Designing an antibody Fv against ribosomal protein uS8

The target is small ribosomal subunit protein uS8 from Nitrosopumilus maritimus.

Target sequence: MPATNILANLFVTLYNNETRRKGECTILPTSKLGIEVLKTLQKDGYIGEFEHIDDKRGGKFKIKLLAKITKCGAISPRFKVKTDEFNNWEQQYLPAYDRGMLLVTTNQGVMSHHEATQKGIGGFLIGYVY

Starting Fv, numbered sequentially along each chain: VH: EVQLVQSGAEVKKPGSSVKVSCKASGGTFSDYGMSWVRQAPGQGLEWMGGILPFDGYTNYAQKFQGRVTITADESTSTAYMELSSLRSEDTAVYYCARIDLKKRTFDSWGQGTLVTVSS VL: NFMLTQPHSVSESPGKTVTISCTRSSGNIKLGYVYWYQQRPGSAPTTVIYRYSERPSGVPDRFSGSIDSSSNSASLTISGLKTEDEADYYCQSFDRGIREYVFGGGTKLTVL

The two are predicted to dock like this:
Amino acid sequence: MPATNILANLFVTLYNNETRRKGECTILPTSKLGIEVLKTLQKDGYIGEFEHIDDKRGGKFKIKLLAKITKCGAISPRFKVKTDEFNNWEQQYLPAYDRGMLLVTTNQGVMSHHEATQKGIGGFLIGYVY
Amino acid sequence: EVQLVQSGAEVKKPGSSVKVSCKASGGTFSDYGMSWVRQAPGQGLEWMGGILPFDGYTNYAQKFQGRVTITADESTSTAYMELSSLRSEDTAVYYCARIDLKKRTFDSWGQGTLVTVSS
Amino acid sequence: NFMLTQPHSVSESPGKTVTISCTRSSGNIKLGYVYWYQQRPGSAPTTVIYRYSERPSGVPDRFSGSIDSSSNSASLTISGLKTEDEADYYCQSFDRGIREYVFGGGTKLTVL
Repeated sequence: MPATNILANLFVTLYNNETRRKGECTILPTSKLGIEVLKTLQKDGYIGEFEHIDDKRGGKFKIKLLAKITKCGAISPRFKVKTDEFNNWEQQYLPAYDRGMLLVTTNQGVMSHHEATQKGIGGFLIGYVY
Repeated sequence: EVQLVQSGAEVKKPGSSVKVSCKASGGTFSDYGMSWVRQAPGQGLEWMGGILPFDGYTNYAQKFQGRVTITADESTSTAYMELSSLRSEDTAVYYCARIDLKKRTFDSWGQGTLVTVSS
Repeated sequence: NFMLTQPHSVSESPGKTVTISCTRSSGNIKLGYVYWYQQRPGSAPTTVIYRYSERPSGVPDRFSGSIDSSSNSASLTISGLKTEDEADYYCQSFDRGIREYVFGGGTKLTVL
């Protein structure tokens, strides 16, 4: 499965299980990018703890859901973004300046657009959550 | 045409709480954010916090964290701001302001509610 | 965290042009859009400029907004000044680092 489809599946699964008010969900297959995304979501309190389970077939994530996600999704194509260009993308994907985050892949890893702004680095938009 | 009508002026003693209401008419309540902005006499505008009614998300300015509670009742199209542990420096006009989620501007404001805190 | 600094007051004659500055204390002015509000005495504020330079419907085209990266500032310019323009003017931006709306200190415009 291409990395774009794997990431899209990750966000769709999170969204569907939050909408159904599940306390946890399982996502497969895993990826390095998926781990980075989940770490970023956890850091900002959108998900709880998650476990990477090596099942010898591509692995899976078991994720504690916190009922903190109203919506999330992958961004395709992955638009390149400079630190002073987030305003337009916030308006396109997020409901308010103070609600949610854009997920950015950078040369320092996946981070929120808040952290990318603080660090003065750009990257590529890969998803959003709120 | 959106109108925001706030509750009337209040006089409070230090240490007490105040709860100001803001009723929206016109438009769809859940399509907008609602913020509270205060203005002390002769002073500028100060953002206190806000709520997104569609999912209940609240955000508070750090200065007010722990003292302010903002709620919304979608069925009555009414937002509320409660400020506790009042001090004399909390004397101000308190505005509710709707934020347009597309333009991201405070595009409609209530008439303001004067809260006076005096011993 | 940043502050938005405005002059305390400006004055100008009817028919002339006035410019009100709004200087961001840290980080680039482009990191957050700047909005402008007019507040007449005894009234609630109203938006006159959103996203640096865009005018809401009903705001006269003599109100304009701009930014200047070299001074790290935004400006509100009012041409053809009228006595009804006498008001307090506030710039506002969003601080992504602390997730708060930030207002400038305000500028009292007097039309003499």

All structures and changes in binding described here are computed predictions, not measurements.

The first variant combines heavy-chain N59Y, L101F and R104Y with light-chain Y33S. Heavy-chain N59 hydrogen-bonds to target D98, L101 grazes target P95 and A96, and R104 hydrogen-bonds to the target backbone at E90, Q91 and L94. Light-chain Y33 lies against target N87 and Q91. The variant ranks far worse than its parent, the starting design. No reliable pose emerges, so contacts cannot explain why.

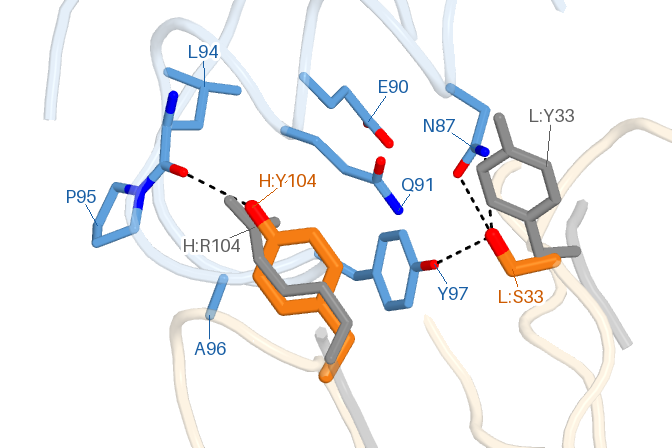
Heavy-chain R104Y and light-chain Y33S, with old side chains gray, new ones orange, and target residues including N87, E90 and Q91 blue. The close-ups each come from a single predicted structure, whose polar contacts are dashed; a bond that most other predictions lack is treated as absent in the text.

Next come heavy-chain Y57F and R104I with light-chain K30G and R96H. The original residues contact, respectively, target D98 and R99, the backbone around E90, D84 and N87, and a patch including E90, H114 and T117. The set is predicted to be very harmful. Its pose is uncertain, and no single mutation can be blamed.

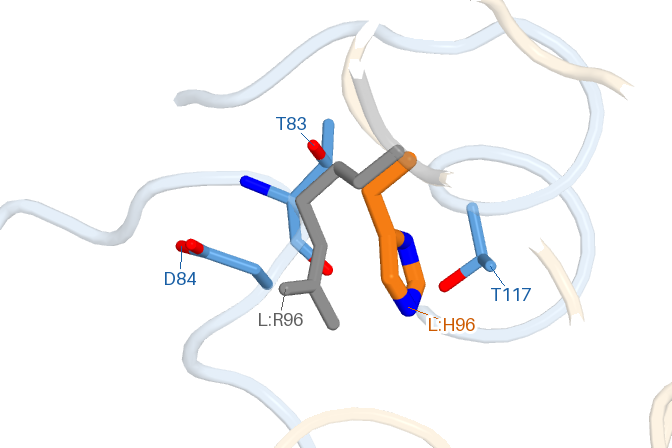
Light-chain R96H near target T83, D84 and T117, with the old binder laid onto the new pose.

Heavy-chain R104F changes only the CDR-H3 arginine that bonds to the target backbone. It ranks better and becomes the parent. The ring rests against target E90, Q91, P95, A96 and Y97, suggesting that broad packing can more than repay the lost hydrogen bonds.

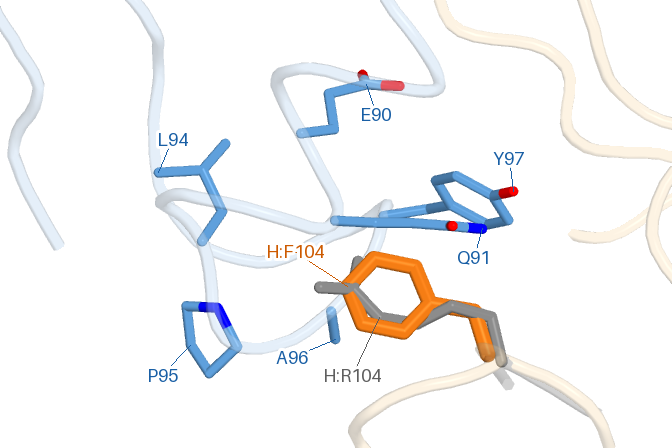
Heavy-chain R104F among target E90, Q91 and L94 to Y97.

Heavy-chain F104R reverses that mutation, alongside heavy-chain G33Y and light-chain R96K and R99L. The glycine has no steady contact, while both light-chain arginines touch target H114. This variant ranks worse. Heavy-chain R104 regains its backbone bonds, and heavy-chain Y33 and light-chain L99 reach target D98. Losing the phenylalanine plausibly contributes, though the other mutations may too.

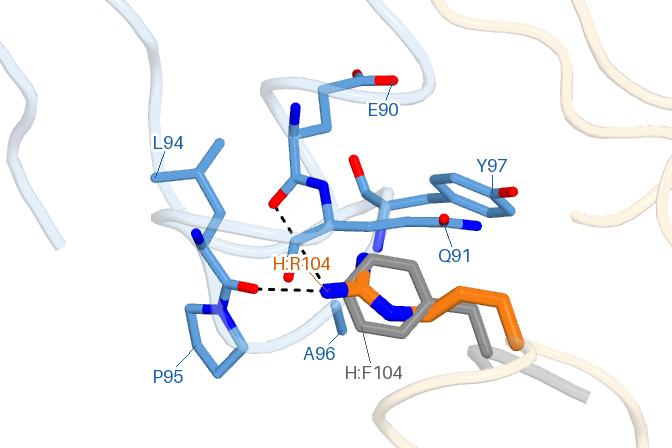
Heavy-chain F104R beside target E90, Q91 and L94 to Y97.

Light-chain K30N replaces a CDR-L1 lysine lying against target D84. It is predicted to be harmless, and the parent stays. Asparagine keeps the contact and adds a hydrogen bond, which perhaps gains little over bonding to water.

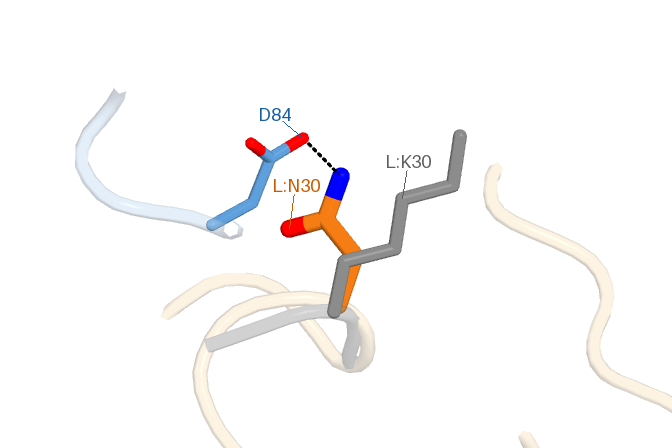
Light-chain K30N beside target D84.

Light-chain R96Q alters a CDR-L3 arginine that forms a salt bridge with target E90, hydrogen-bonds to T117 and touches F86, H113 and H114. The variant ranks far worse. Glutamine hydrogen-bonds to target E90 and H114, but apparently cannot make up for the lost charge pairing and packing.

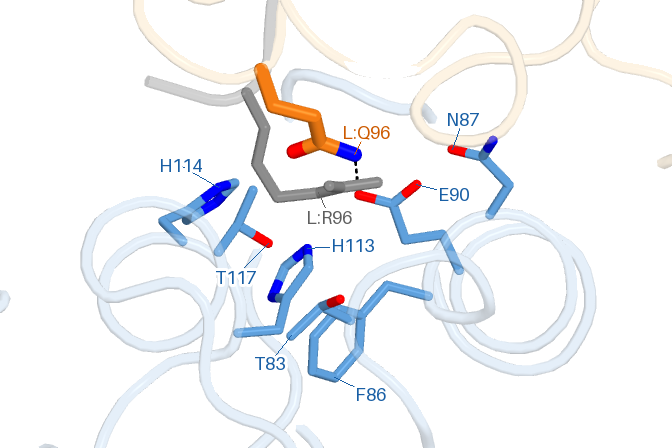
Light-chain R96Q with target F86, E90, H113, H114 and T117.

Heavy-chain L52Y and K102T are combined with light-chain R96H and Y101F. Heavy-chain L52 touches target P95 and R99, and K102 skims target Q91. Light-chain R96 pairs with target E90, and Y101 meets target Y97. The prediction is a large loss in rank. Heavy-chain Y52 gains a hydrogen bond to target D98, but the E90 salt bridge disappears, one possible cause among several.

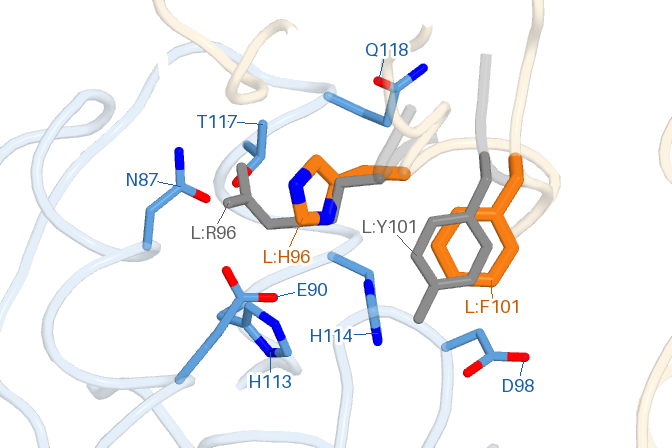
Light-chain R96H and Y101F near target E90, D98, H114 and T117.

Heavy-chain F104G removes the ring covering target E90, Q91 and P95 to Y97. This is predicted to be very harmful. Glycine hardly reaches the target, so the position probably needs a large side chain, and added loop flexibility may also cost something.

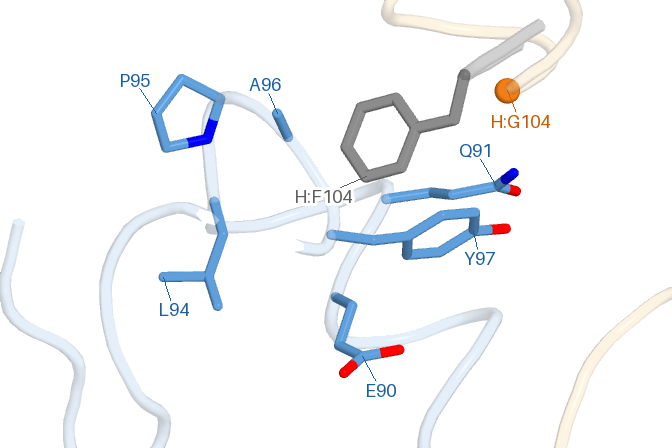
Heavy-chain F104G with target E90, Q91 and L94 to Y97.

Heavy-chain L52F enlarges the CDR-H2 residue touching target P95 and R99. It ranks slightly better and is carried forward. Phenylalanine spreads across target A96, D98 and R99, and light-chain Y101 gains a hydrogen bond to target D98. Heavy-chain Y57 and N59 lose contacts with that aspartate, which may limit the gain.

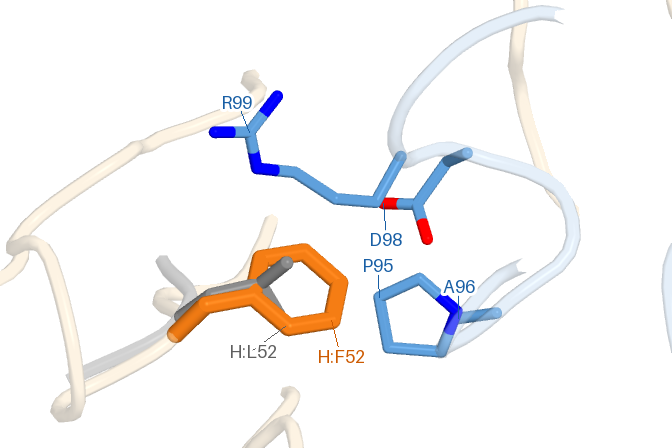
Heavy-chain L52F beside target P95, A96, D98 and R99.

Heavy-chain K102F and F104G come with light-chain G32M and F94Y. The lysine and glycine only brush the target, whereas both original phenylalanines press against target Y97. The variant ranks far worse. The Fv adopts a different pose, near target K32, L33 and N107 to V110. Removing heavy-chain F104, already harmful alone, is a likely contributor.

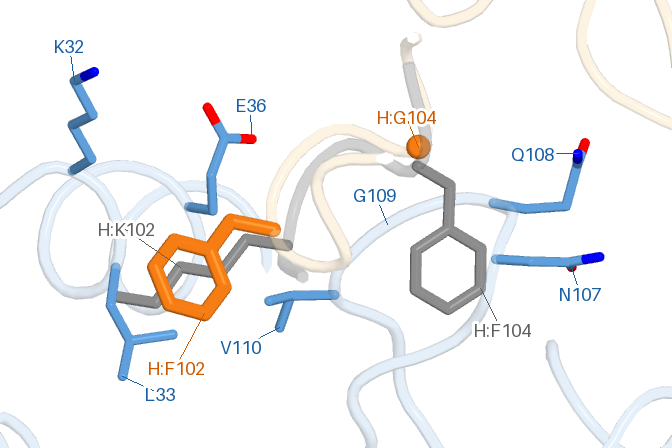
Heavy-chain F104G and K102F near target K32, L33 and N107 to V110, with the old binder laid onto the new pose.

Light-chain L31N replaces a CDR-L1 leucine resting on target T83. The rank is essentially unchanged, and the parent is kept. Asparagine only skims target T83, D84 and N87, suggesting that the leucine contact matters little.

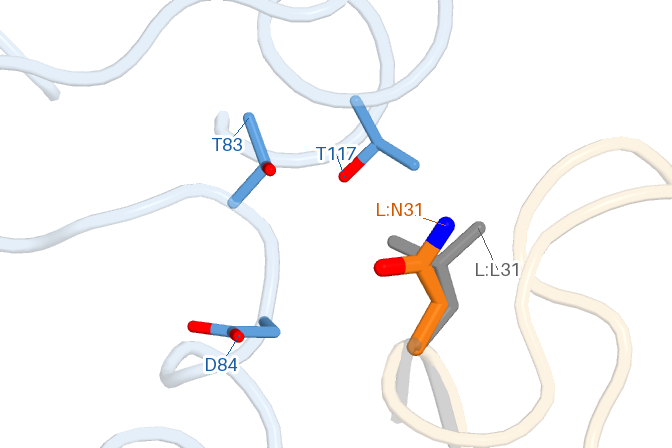
Light-chain L31N near target T83, D84 and T117.

Light-chain L31N now joins light-chain G32A and R96H and heavy-chain F104R. In the parent, these positions respectively touch target T83, graze N87, pair with E90 and cover the surface from E90 to Y97. The combination is predicted to be slightly helpful and becomes the parent. Heavy-chain R104 now makes the salt bridge to target E90, light-chain A32 and H96 close against target Y97, and light-chain N31 reaches target T117. Handing the salt bridge to another loop may explain why light-chain R96 is dispensable here, although no mutation can be credited alone.

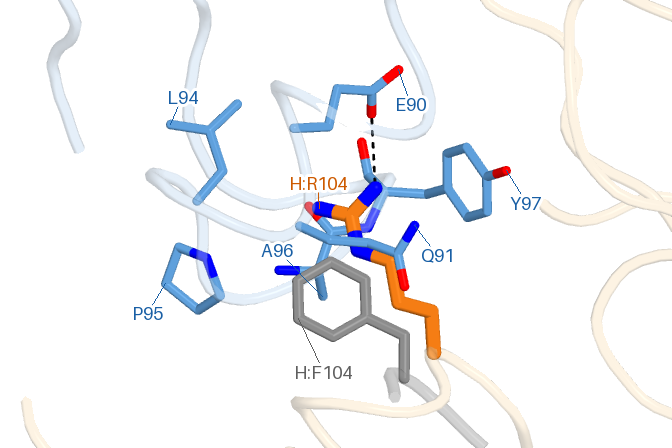
Heavy-chain F104R among target E90, Q91, A96 and Y97.

Light-chain Y33E replaces a CDR-L1 tyrosine that lies against target N87 and Y97 and hydrogen-bonds to Q91. It probably ranks worse and is not kept. Glutamate hydrogen-bonds to target Y97, while heavy-chain R104 loses packing against target E90 and Q91. Negative charge may be poorly suited to this acidic neighborhood.

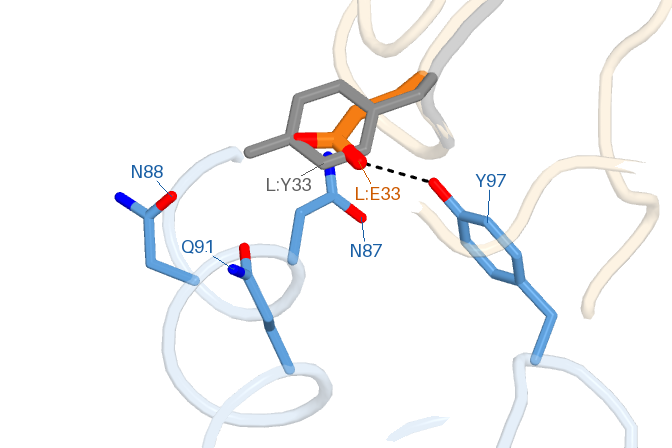
Light-chain Y33E with target N87, N88, Q91 and Y97.

Light-chain Y101N shortens a CDR-L3 residue that touches target Y97 and D98 and hydrogen-bonds to the latter. It is predicted to be very harmful. Asparagine contacts and bonds to target Y97 but no longer reaches D98, so the ring's size and reach seem important.

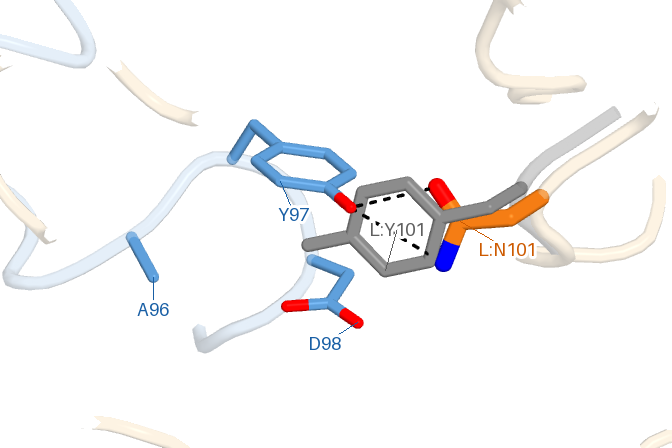
Light-chain Y101N beside target A96, Y97 and D98.

Heavy-chain D55W replaces a CDR-H2 aspartate that hydrogen-bonds to target T70 and forms a salt bridge with target R99. The variant ranks far worse. Tryptophan lies against target T70, P95, R99 and Y130, while heavy-chain F54 loses its contacts with P95 and Y130. The bulky ring appears to sacrifice the polar bonds and displace its neighbor.

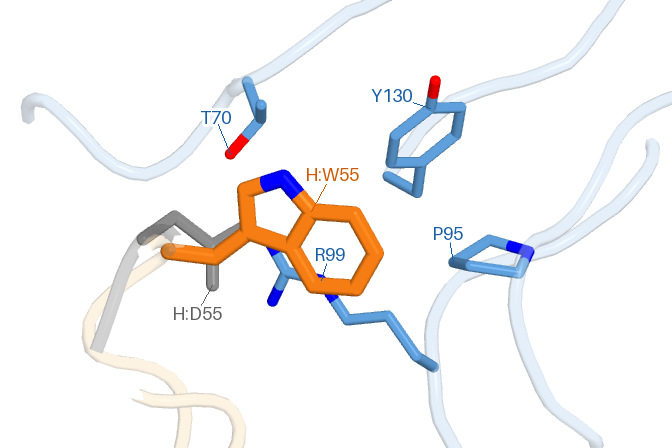
Heavy-chain D55W among target T70, P95, R99 and Y130.

Light-chain A32T enlarges the alanine touching target Y97. It is predicted to be harmless, with no gain to carry forward. Threonine only brushes target N87, while heavy-chain R104 gains bonds to the target backbone at E90 and L94, perhaps compensating.

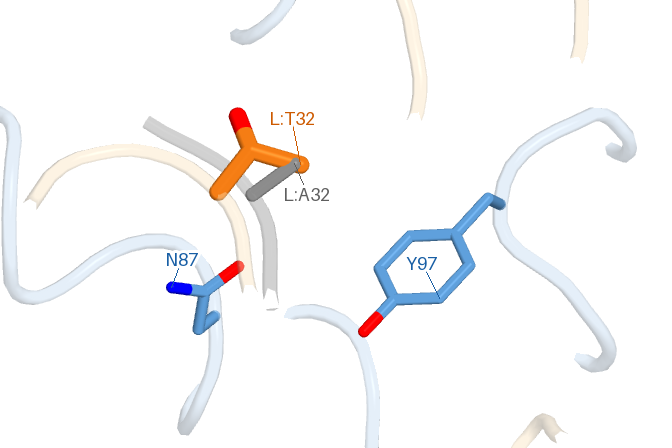
Light-chain A32T near target N87 and Y97.

Light-chain F94M replaces a CDR-L3 ring set against target Y97 and D98. This ranks far worse. Methionine touches the same residues, so its contacts alone do not explain the drop. A rigid ring may support the surrounding interface better, since several heavy-chain contacts also shift.

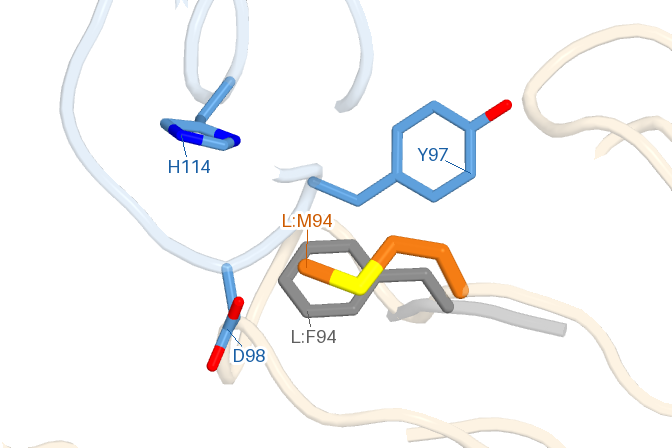
Light-chain F94M with target Y97, D98 and H114.

The best design carries heavy-chain L52F and light-chain L31N, G32A and R96H, with heavy-chain position 104 back at arginine. Its predicted binding ranks far better than that of the start, and its interface is modelled with confidence.

Final sequence: VH: EVQLVQSGAEVKKPGSSVKVSCKASGGTFSDYGMSWVRQAPGQGLEWMGGIFPFDGYTNYAQKFQGRVTITADESTSTAYMELSSLRSEDTAVYYCARIDLKKRTFDSWGQGTLVTVSS VL: NFMLTQPHSVSESPGKTVTISCTRSSGNIKNAYVYWYQQRPGSAPTTVIYRYSERPSGVPDRFSGSIDSSSNSASLTISGLKTEDEADYYCQSFDHGIREYVFGGGTKLTVL

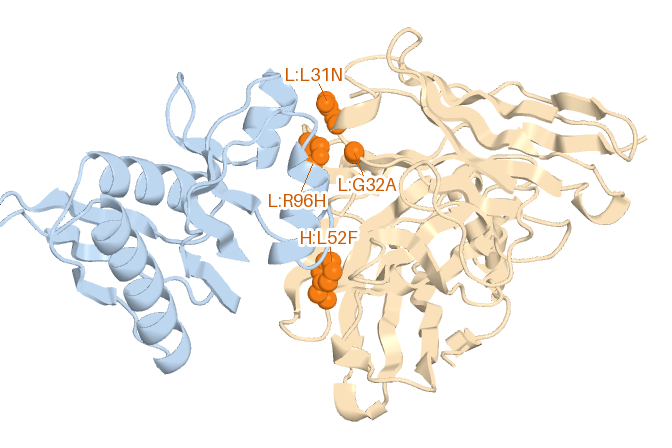
The whole final complex, with the target pale blue, the binder pale orange, and side chains that differ from the start as orange spheres.

The predictions favor a binder that surrounds the target loop from P95 to R99 with aromatic side chains. Light-chain F94 and Y101 against target Y97 and D98 are the clearest cases, with a small gain from heavy-chain F52 and probable support from light-chain Y33. Heavy-chain position 104 needs a large side chain, phenylalanine or arginine depending on its neighbors.

They also favor matched charges: heavy-chain D55 opposite target R99, and an arginine opposite target E90, supplied from either light-chain position 96 or heavy-chain position 104. Light-chain positions 30 to 32 tolerate the small polar replacements tried. The changes to avoid are emptying heavy-chain position 104, removing the CDR-L3 rings, putting bulk in place of heavy-chain D55, and leaving target E90 without a positive partner.